# Side-chain changes in a minibinder against a winged helix-turn-helix domain

The binder covers a patch of aromatic and aliphatic side chains on the target's strands and an adjoining loop, bordered by a helix and several positively charged residues. The target is a winged helix-turn-helix domain-containing protein from Actinoallomurus, and the binder is a 66-residue helical minibinder. All structures and binding outcomes here come from computation rather than experiment.

Target sequence: MSTRRKSYQEVAEVIRDRIARGEWQPRSQLPSQAKMAKEFGVSGSTVSDAIADLRQRGYVWTLPHKGSYARPAEDWREESS

Starting binder: SARETRAIYAQLHEIARDLKNVSSPDAFKAKRRYWLRRARREGASKDHIEAVDFAFEVLLEDAENQ

Structure prediction before any mutation:
């Protein structure tokens, strides 16, 4: 039986959907990775992997010592396209 | 691409380290010009340039609020 642990892909899609529906305004800061890990019930590394996926897809910027920020809709893309 | 994204993030870390000792708006703006010019000279993509530009926007705003 598979566990109920969320994969980083599942976490990434939830965060992506929240960005896409406007939960965070463009260029505004997302919750800390630690806070997101607690909310999703996953490890910090799982959230880190999810955020890395979203950076690659144009949904977030991550600034050292500041955190991650929602990117505007014109930046959003699929990695493979 | 994953490789391009890693390059962007690595440079944002370099920029963050370079800015630790910047204390004036004029020095900050000079650093912004330097890093953007360097990135363009090295062939940075549009996405890379936008990431650097946004980093300076956020960091300048933070400096002005202190």
């Amino acid at each position: 039986m598979s566990t109920r642990r969320k994969s980083y892909q599942e976490v990434a899609e939830v965060i992506r959907d929240r960005i896409a529906r406007g939960e965070w305004q463009p260029r505004s800061q997302l919750p800390s990775q630690a806070k997101m890990a607690k909310e999703f019930g996953v490890s910090g590394s799982t959230v880190s992997d999810a955020i890395a996926d979203l950076r690659q897809r144009g949904y977030v910027w991550t600034l050292p010592h500041k955190g991650s920020y929602a990117r505007p809709a014109e930046d959003w893309r699929e990695e493979s396209s | 691409s994953a490789r391009e994204t890693r390059a962007i993030y690595a440079q944002l870390h370099e920029i963050a380290r370079d800015l630790k000792n910047v204390s004036s708006p004029d020095a900050f703006k000079a650093k912004r010009r330097y890093w953007l010019r360097r990135a363009r000279r090295e062939g940075a993509s549009k996405d890379h340039i936008e990431a650097v530009d946004f980093a300076f926007e956020v960091l300048l705003e933070d400096a002005e609020n202190q």

On the binder's helix 1, Thr5 meets target Gln56, Tyr9 lies against target Arg55 and Thr62, and Leu12, His13 and Ala16 gather around target Pro64. On helix 3, Phe54 and Val58 cover the hydrophobic patch, while Asp47, Glu57 and Asp62 form salt bridges to its basic rim. Each step starts from the best design so far.

## Step 1: L12M

The predicted effect of L12M on binding is unfavorable. Methionine touches target Pro64 as leucine does, so the more flexible chain may cost order without adding a partner. Binder Leu12 stays.

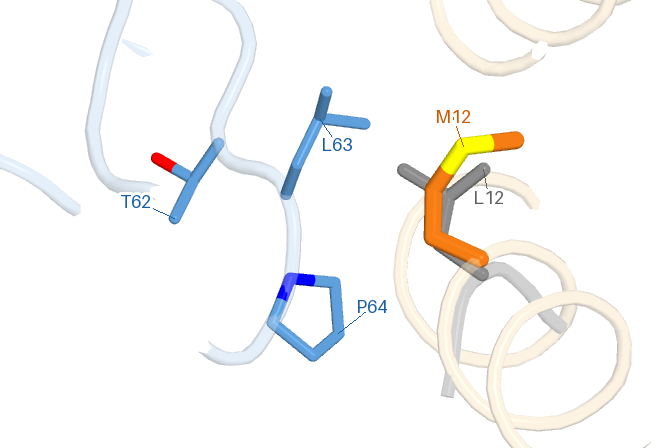
L12M is shown with the old side chain gray, the new one orange, and target Thr62, Leu63 and Pro64 blue. Throughout, dashed lines are the polar contacts of just the one model drawn; the text goes by what most predictions agree on, which may be fewer bonds.

## Step 2: L12F and D47Q

Swapped into the best design so far, L12F and D47Q impair predicted binding. Phenylalanine reaches beyond target Pro64 to Trp61, Thr62 and Leu63, while glutamine trades the salt bridges to target Arg71 and Arg77 for contact with Trp61. The added packing may not repay the lost charge pairing, and neither change is kept.

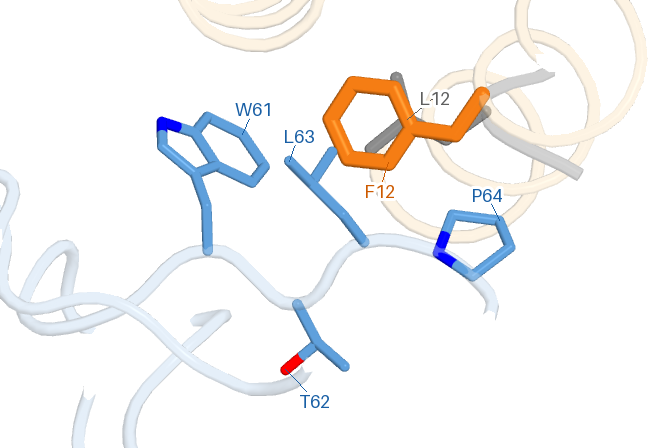
L12F is shown with target Trp61, Thr62, Leu63 and Pro64.

## Step 3: A2T and V58Y

Swapping in A2T and V58Y is expected to leave a far weaker binder. Beforehand, binder Ala2 grazes target Gln56, and binder Val58 rests against target Leu63 and Tyr69. The variant cannot be placed reliably, so crowding by the larger tyrosine is only a guess. Both changes are dropped.

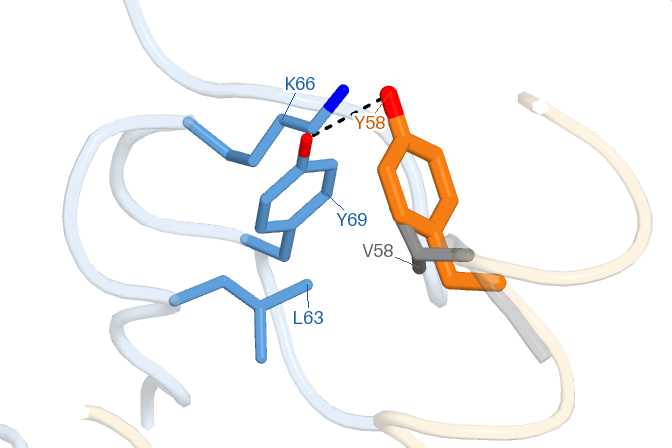
V58Y is shown with target Leu63, Lys66 and Tyr69.

## Step 4: D47F

For D47F, the prediction is reduced binding. The ring lies against target Trp61, Arg71 and Glu79, but cannot replace the salt bridges to Arg71 and Arg77. This basic corner seems to suit an acid better, and binder Asp47 stays.

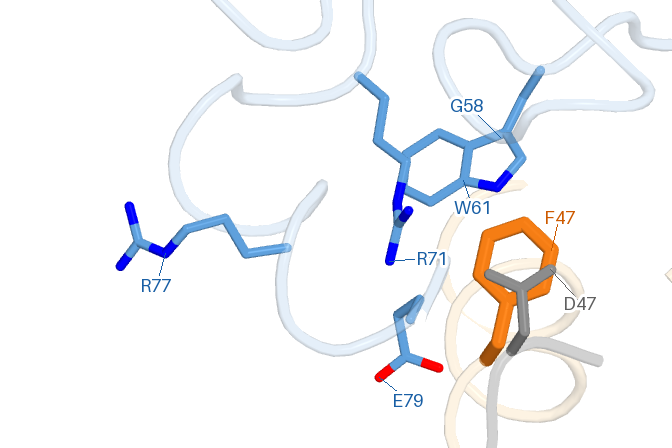
D47F is shown with target Trp61, Arg71, Arg77 and Glu79.

## Step 5: Y9Q

With Y9Q, the binder is predicted to bind far more strongly. Tyrosine simply rests against target Arg55 and Thr62, whereas glutamine keeps the Arg55 contact and hydrogen-bonds to the Thr62 backbone. Its slim amide probably suits an exposed backbone group on this strand. Y9Q is carried forward.

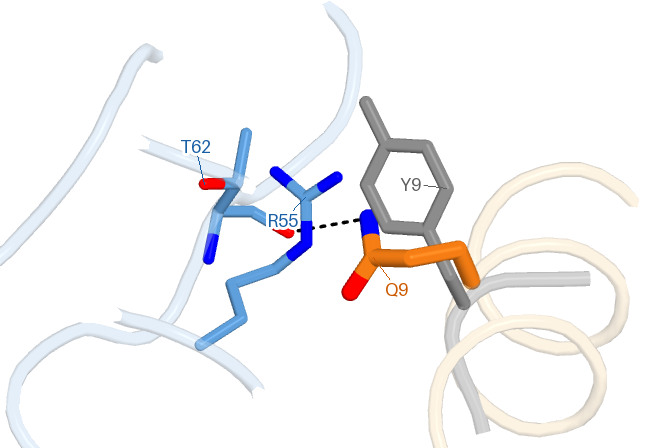
Y9Q is shown with target Arg55 and Thr62.

## Step 6: E50Q

The computed call on E50Q is strongly unfavorable. Binder Glu50 sits near the like charge of target Asp75, so neutralizing it might seem helpful. Yet glutamine finds no lasting partner, binder Asp47 loses target Arg71, and binder Leu12 moves from target Pro64 to Trp61 and Leu63. The acid may help align the binder, and it stays.

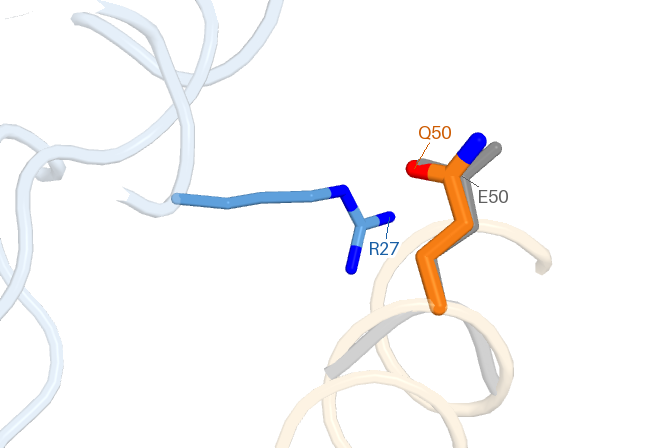
E50Q is shown with target Arg27, with the old binder laid onto the new pose.

## Step 7: F28Y and E50D

Introduced together, F28Y and E50D boost predicted binding. Binder position 28, on helix 2, makes no persistent target contact with either ring, and the shorter acid at 50 remains near target Asp75. The contacts do not explain the gain or show which change supplies it. Both are carried forward.

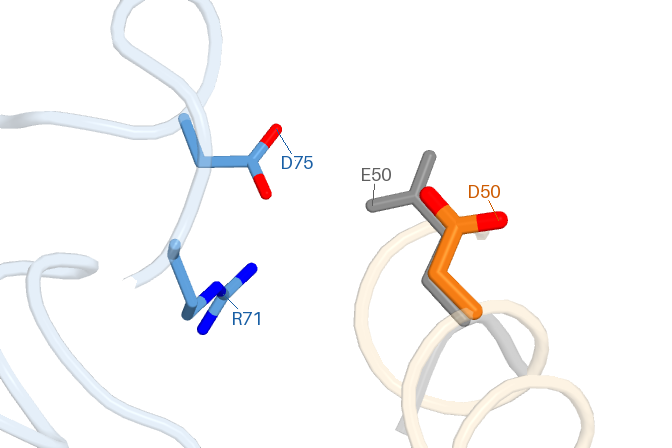
E50D is shown with target Arg71 and Asp75.

## Step 8: E57A and L59K

Swapping in E57A and L59K leaves a much weaker binder in the prediction. The binder sits differently, and its Glu57 salt bridge to target Arg27 gives way to a backbone hydrogen bond with that residue and contact with target Trp61. Binder position 59 loses its light touch on target Lys66, which a lysine might repel. Neither change is kept.

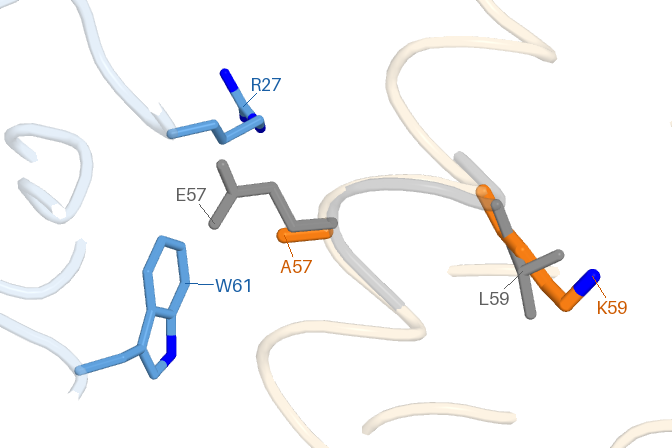
E57A and L59K are shown with target Arg27 and Trp61, with the old binder laid onto the new pose.

## Step 9: A55Y

The predicted call for A55Y is sharply reduced binding. Binder Ala55, on helix 3, sits against target Leu63, and with tyrosine there no dependable binding arrangement emerges. The large ring may be hard to accommodate in this particular sequence, and the change is set aside.

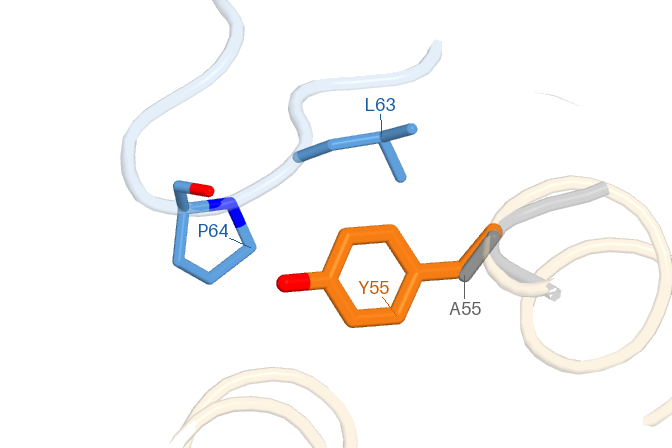
A55Y is shown with target Leu63 and Pro64, with the variant laid onto the earlier design's pose.

## Step 10: D50N and F54Y

Given D50N and F54Y, the binder is expected to bind far less strongly. Its position on the target becomes uncertain. Binder Phe54 normally nestles among target Arg27, Trp61, Leu63 and Tyr69, where a hydroxyl could be costly to bury, and asparagine removes the acid near target Asp75. Either could be responsible, and both are dropped.

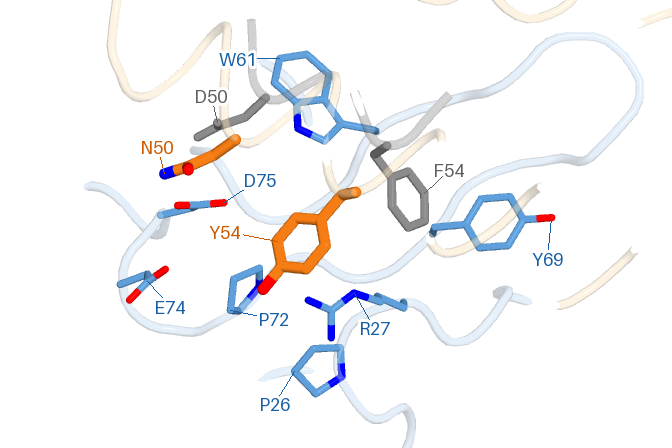
F54Y and D50N are shown with target residues including Arg27, Trp61, Tyr69 and Asp75.

## Step 11: A51L

A51L is computed to be very unfavorable for binding. On binder helix 3, leucine turns alanine's faint contact with target Trp61 into full packing, but binder Thr5 loses target Gln56. Extra bulk here may disturb the seating of helix 1, and the alanine stays.

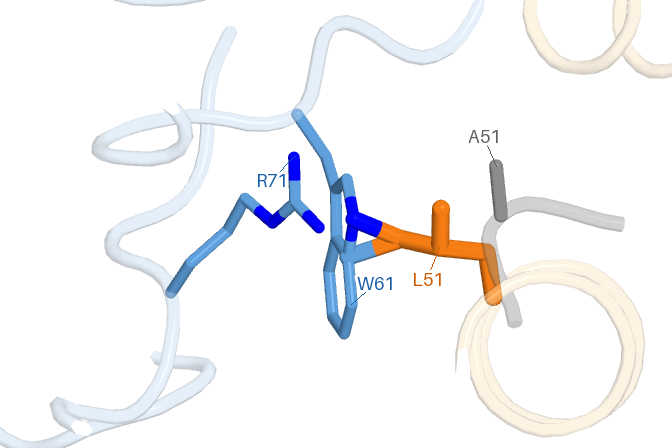
A51L is shown with target Trp61 and Arg71.

## Step 12: L12K and H13W

Placed in the best design so far, L12K and H13W severely impair modelled binding. Both original residues touch target Pro64, and the variant has no trustworthy placement. A charge and a bulky indole may fit poorly around the small nonpolar proline ring, though their effects cannot be separated. Neither is kept.

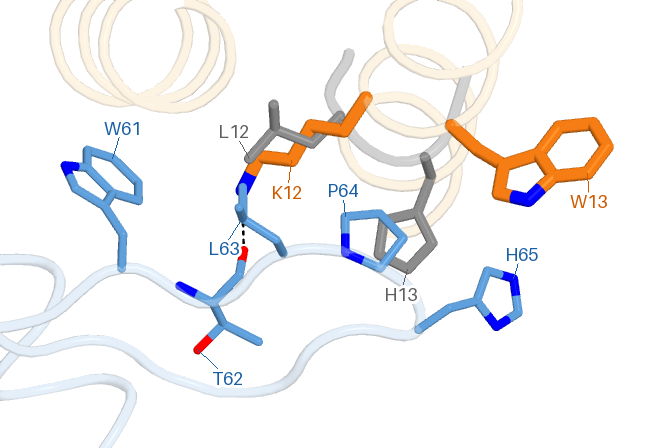
L12K and H13W are shown with target Trp61 through His65.

## Step 13: A16S and E57F

Swapping in A16S and E57F is predicted to give a far weaker binder. Serine keeps alanine's contact with target Pro64, but phenylalanine gives up the salt bridge to target Arg27 and finds no stable replacement. Binder Leu12 also leaves target Pro64, and binder Asp47 loses target Arg71, suggesting a disturbance across both helices. The pair is dropped.

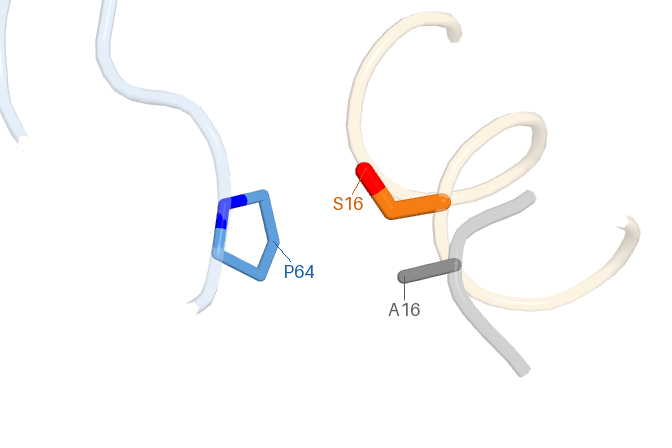
A16S is shown with target Pro64.

## Step 14: S1A and E57G

For S1A with E57G, the prediction is greatly reduced binding. The binder's first residue loses a marginal contact with target Ser81, and its position 57 loses the salt bridge to target Arg27. The missing bridge is the likelier cause, perhaps compounded by glycine loosening the helix, but this is not isolated. Neither change is kept.

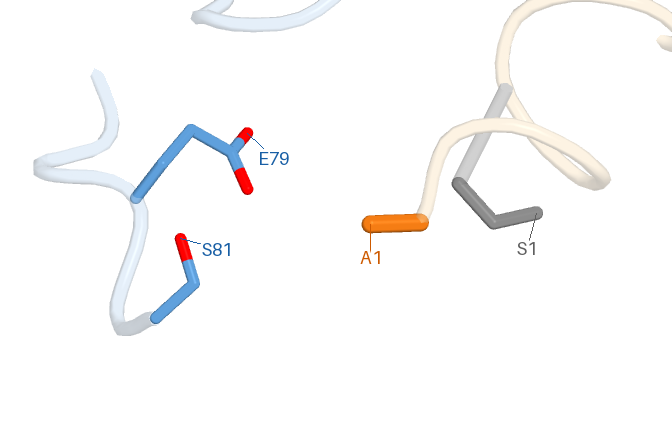
S1A is shown with target Glu79 and Ser81.

## Step 15: L12F

With L12F alone, the binder is modelled as binding much less strongly. The ring settles on target Trp61 and Leu63 instead of Pro64, while binder Asp47 loses its bridges to target Arg71 and Arg77 and approaches target Asp75. A larger side chain on helix 1 thus appears able to upset charge pairing on helix 3. The leucine stays.

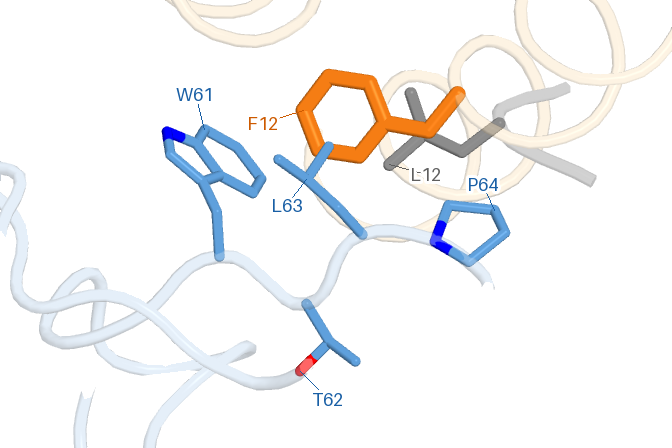
L12F is shown with target Trp61, Thr62, Leu63 and Pro64.

## Step 16: D50Q

The predicted effect of D50Q is strongly unfavorable. Glutamine removes the like-charge pairing with target Asp75 but only skims that residue, Trp61 and Arg71. As in step 6, an amide fares worse than an acid, possibly because the target's nearby arginines favor negative charge overall. Binder Asp50 stays.

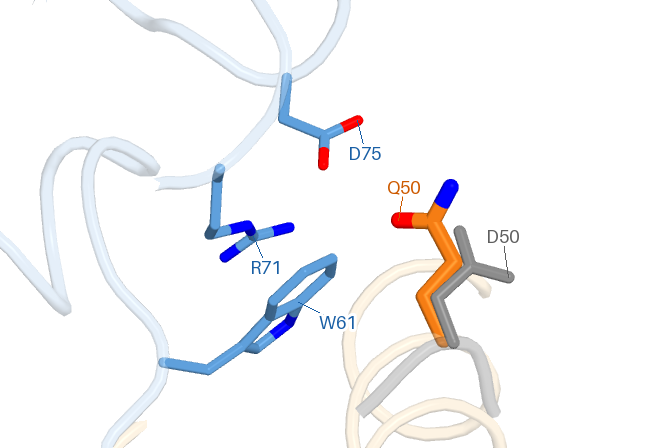
D50Q is shown with target Trp61, Arg71 and Asp75.

## Step 17: S1R and L12E

Added to the best design so far, S1R and L12E heavily impair predicted binding. Binder Ser1 only brushes target Ser81, whereas binder Leu12 covers target Pro64, where a carboxylate would probably be costly to bury. The variant yields no reliable complex to check this against, and both changes are dropped.

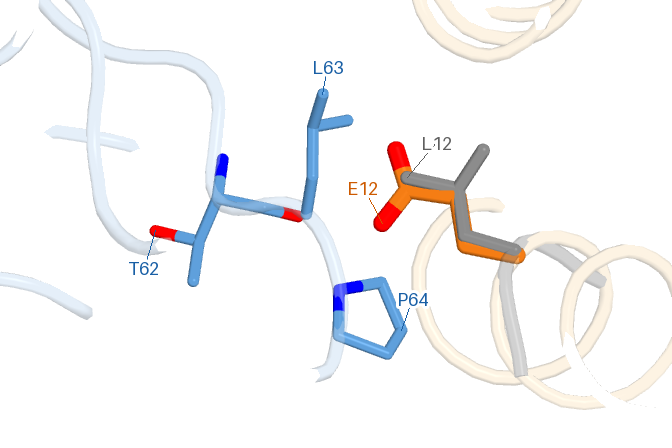
L12E is shown with target Thr62, Leu63 and Pro64, with the variant laid onto the earlier design's pose.

## Step 18: L12W and D47W

Swapping in L12W and D47W is expected to leave a much weaker binder. Binder Trp12 reaches target Leu63 as well as Pro64, and binder Trp47 lies against target Gln56, Gly58 and Arg77 without the former salt bridges. The binder shifts, perhaps to make room, so its Gln9 loses the hydrogen bond to target Thr62 and its Phe54 leaves target Leu63. Neither change is kept.

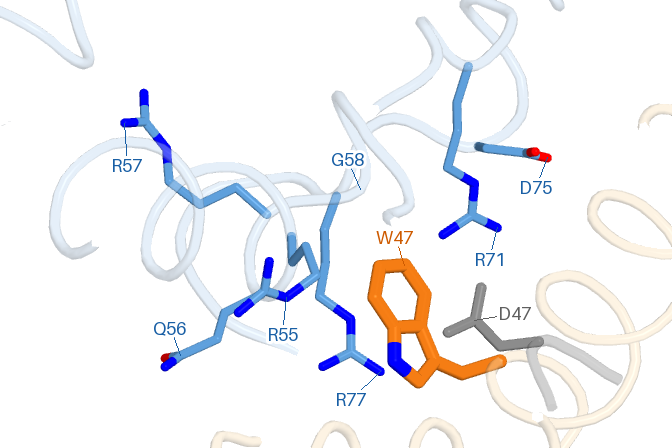
D47W is shown with target residues including Gln56, Gly58, Arg71 and Arg77.

## Step 19: I8T and A55Y

For I8T with A55Y, the predicted call is enhanced binding. Binder Tyr55 extends alanine's contact with target Leu63 to Pro64, although binder Thr5 loses target Arg55. Binder position 8, on helix 1, has no regular target contact before or after, yet I8T is all that separates this variant from step 9. The smaller threonine may make room for the ring, but the contacts do not show how, and I8T is not tested alone. Both changes are kept.

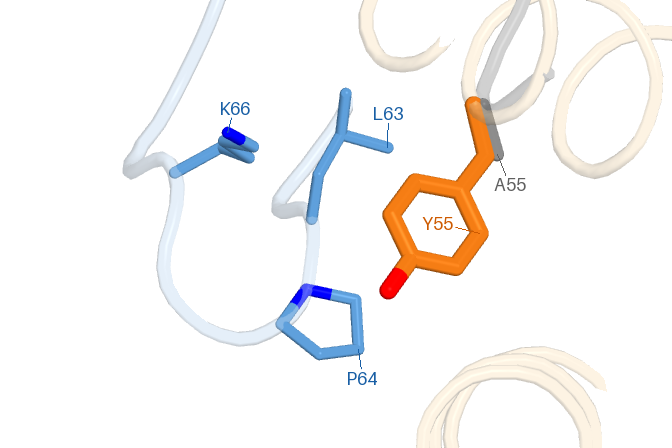
A55Y is shown with target Leu63, Pro64 and Lys66.

## The design with I8T, Y9Q, F28Y, E50D and A55Y

The best design overall is the variant from step 19. It ranks far above the start in predicted binding, and its interface is modelled with confidence.

Final binder: SARETRATQAQLHEIARDLKNVSSPDAYKAKRRYWLRRARREGASKDHIDAVDFYFEVLLEDAENQ

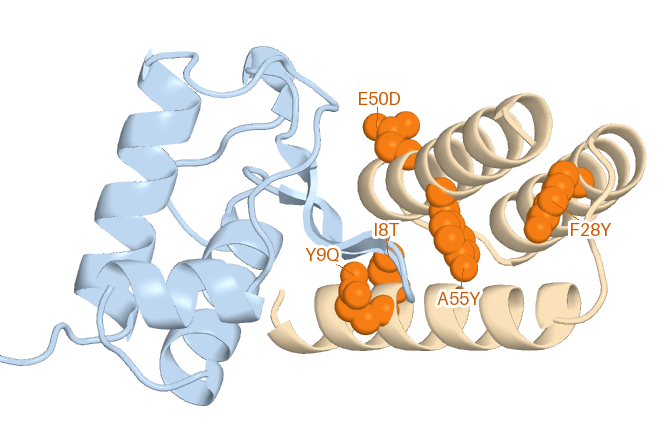
The whole final complex is shown with the target pale blue, the binder pale orange, and side chains that differ from the start as orange spheres.

## What this target wants from a binder

The predictions favor a closely fitted hydrophobic center. Binder Phe54 and Val58 together cover target Trp61, Leu63 and Tyr69, while binder Leu12, His13 and Ala16 surround target Pro64. Leucine outranks methionine and phenylalanine at binder position 12. Glutamine at binder position 9, bonded to the target Thr62 backbone, gives the clearest single gain. Tyrosine at binder position 55 is favored only alongside Thr8.

Around that center, the predictions favor acids: binder Asp47 facing target Arg71 and Arg77, binder Glu57 facing target Arg27, and an acid at binder position 50 despite the nearby target Asp75. Binder Asp62 pairs with target Lys66, though it is never varied.

Every variant that removes the acid at binder position 47, 50 or 57 ranks lower, as does leucine at 51. Charged residues or tryptophan at 12, tryptophan at 13 and tyrosine at 54 or 58 also look best avoided, although each is seen only with another change. Above all, the predictions disfavor extra packing gained at the expense of the salt bridges.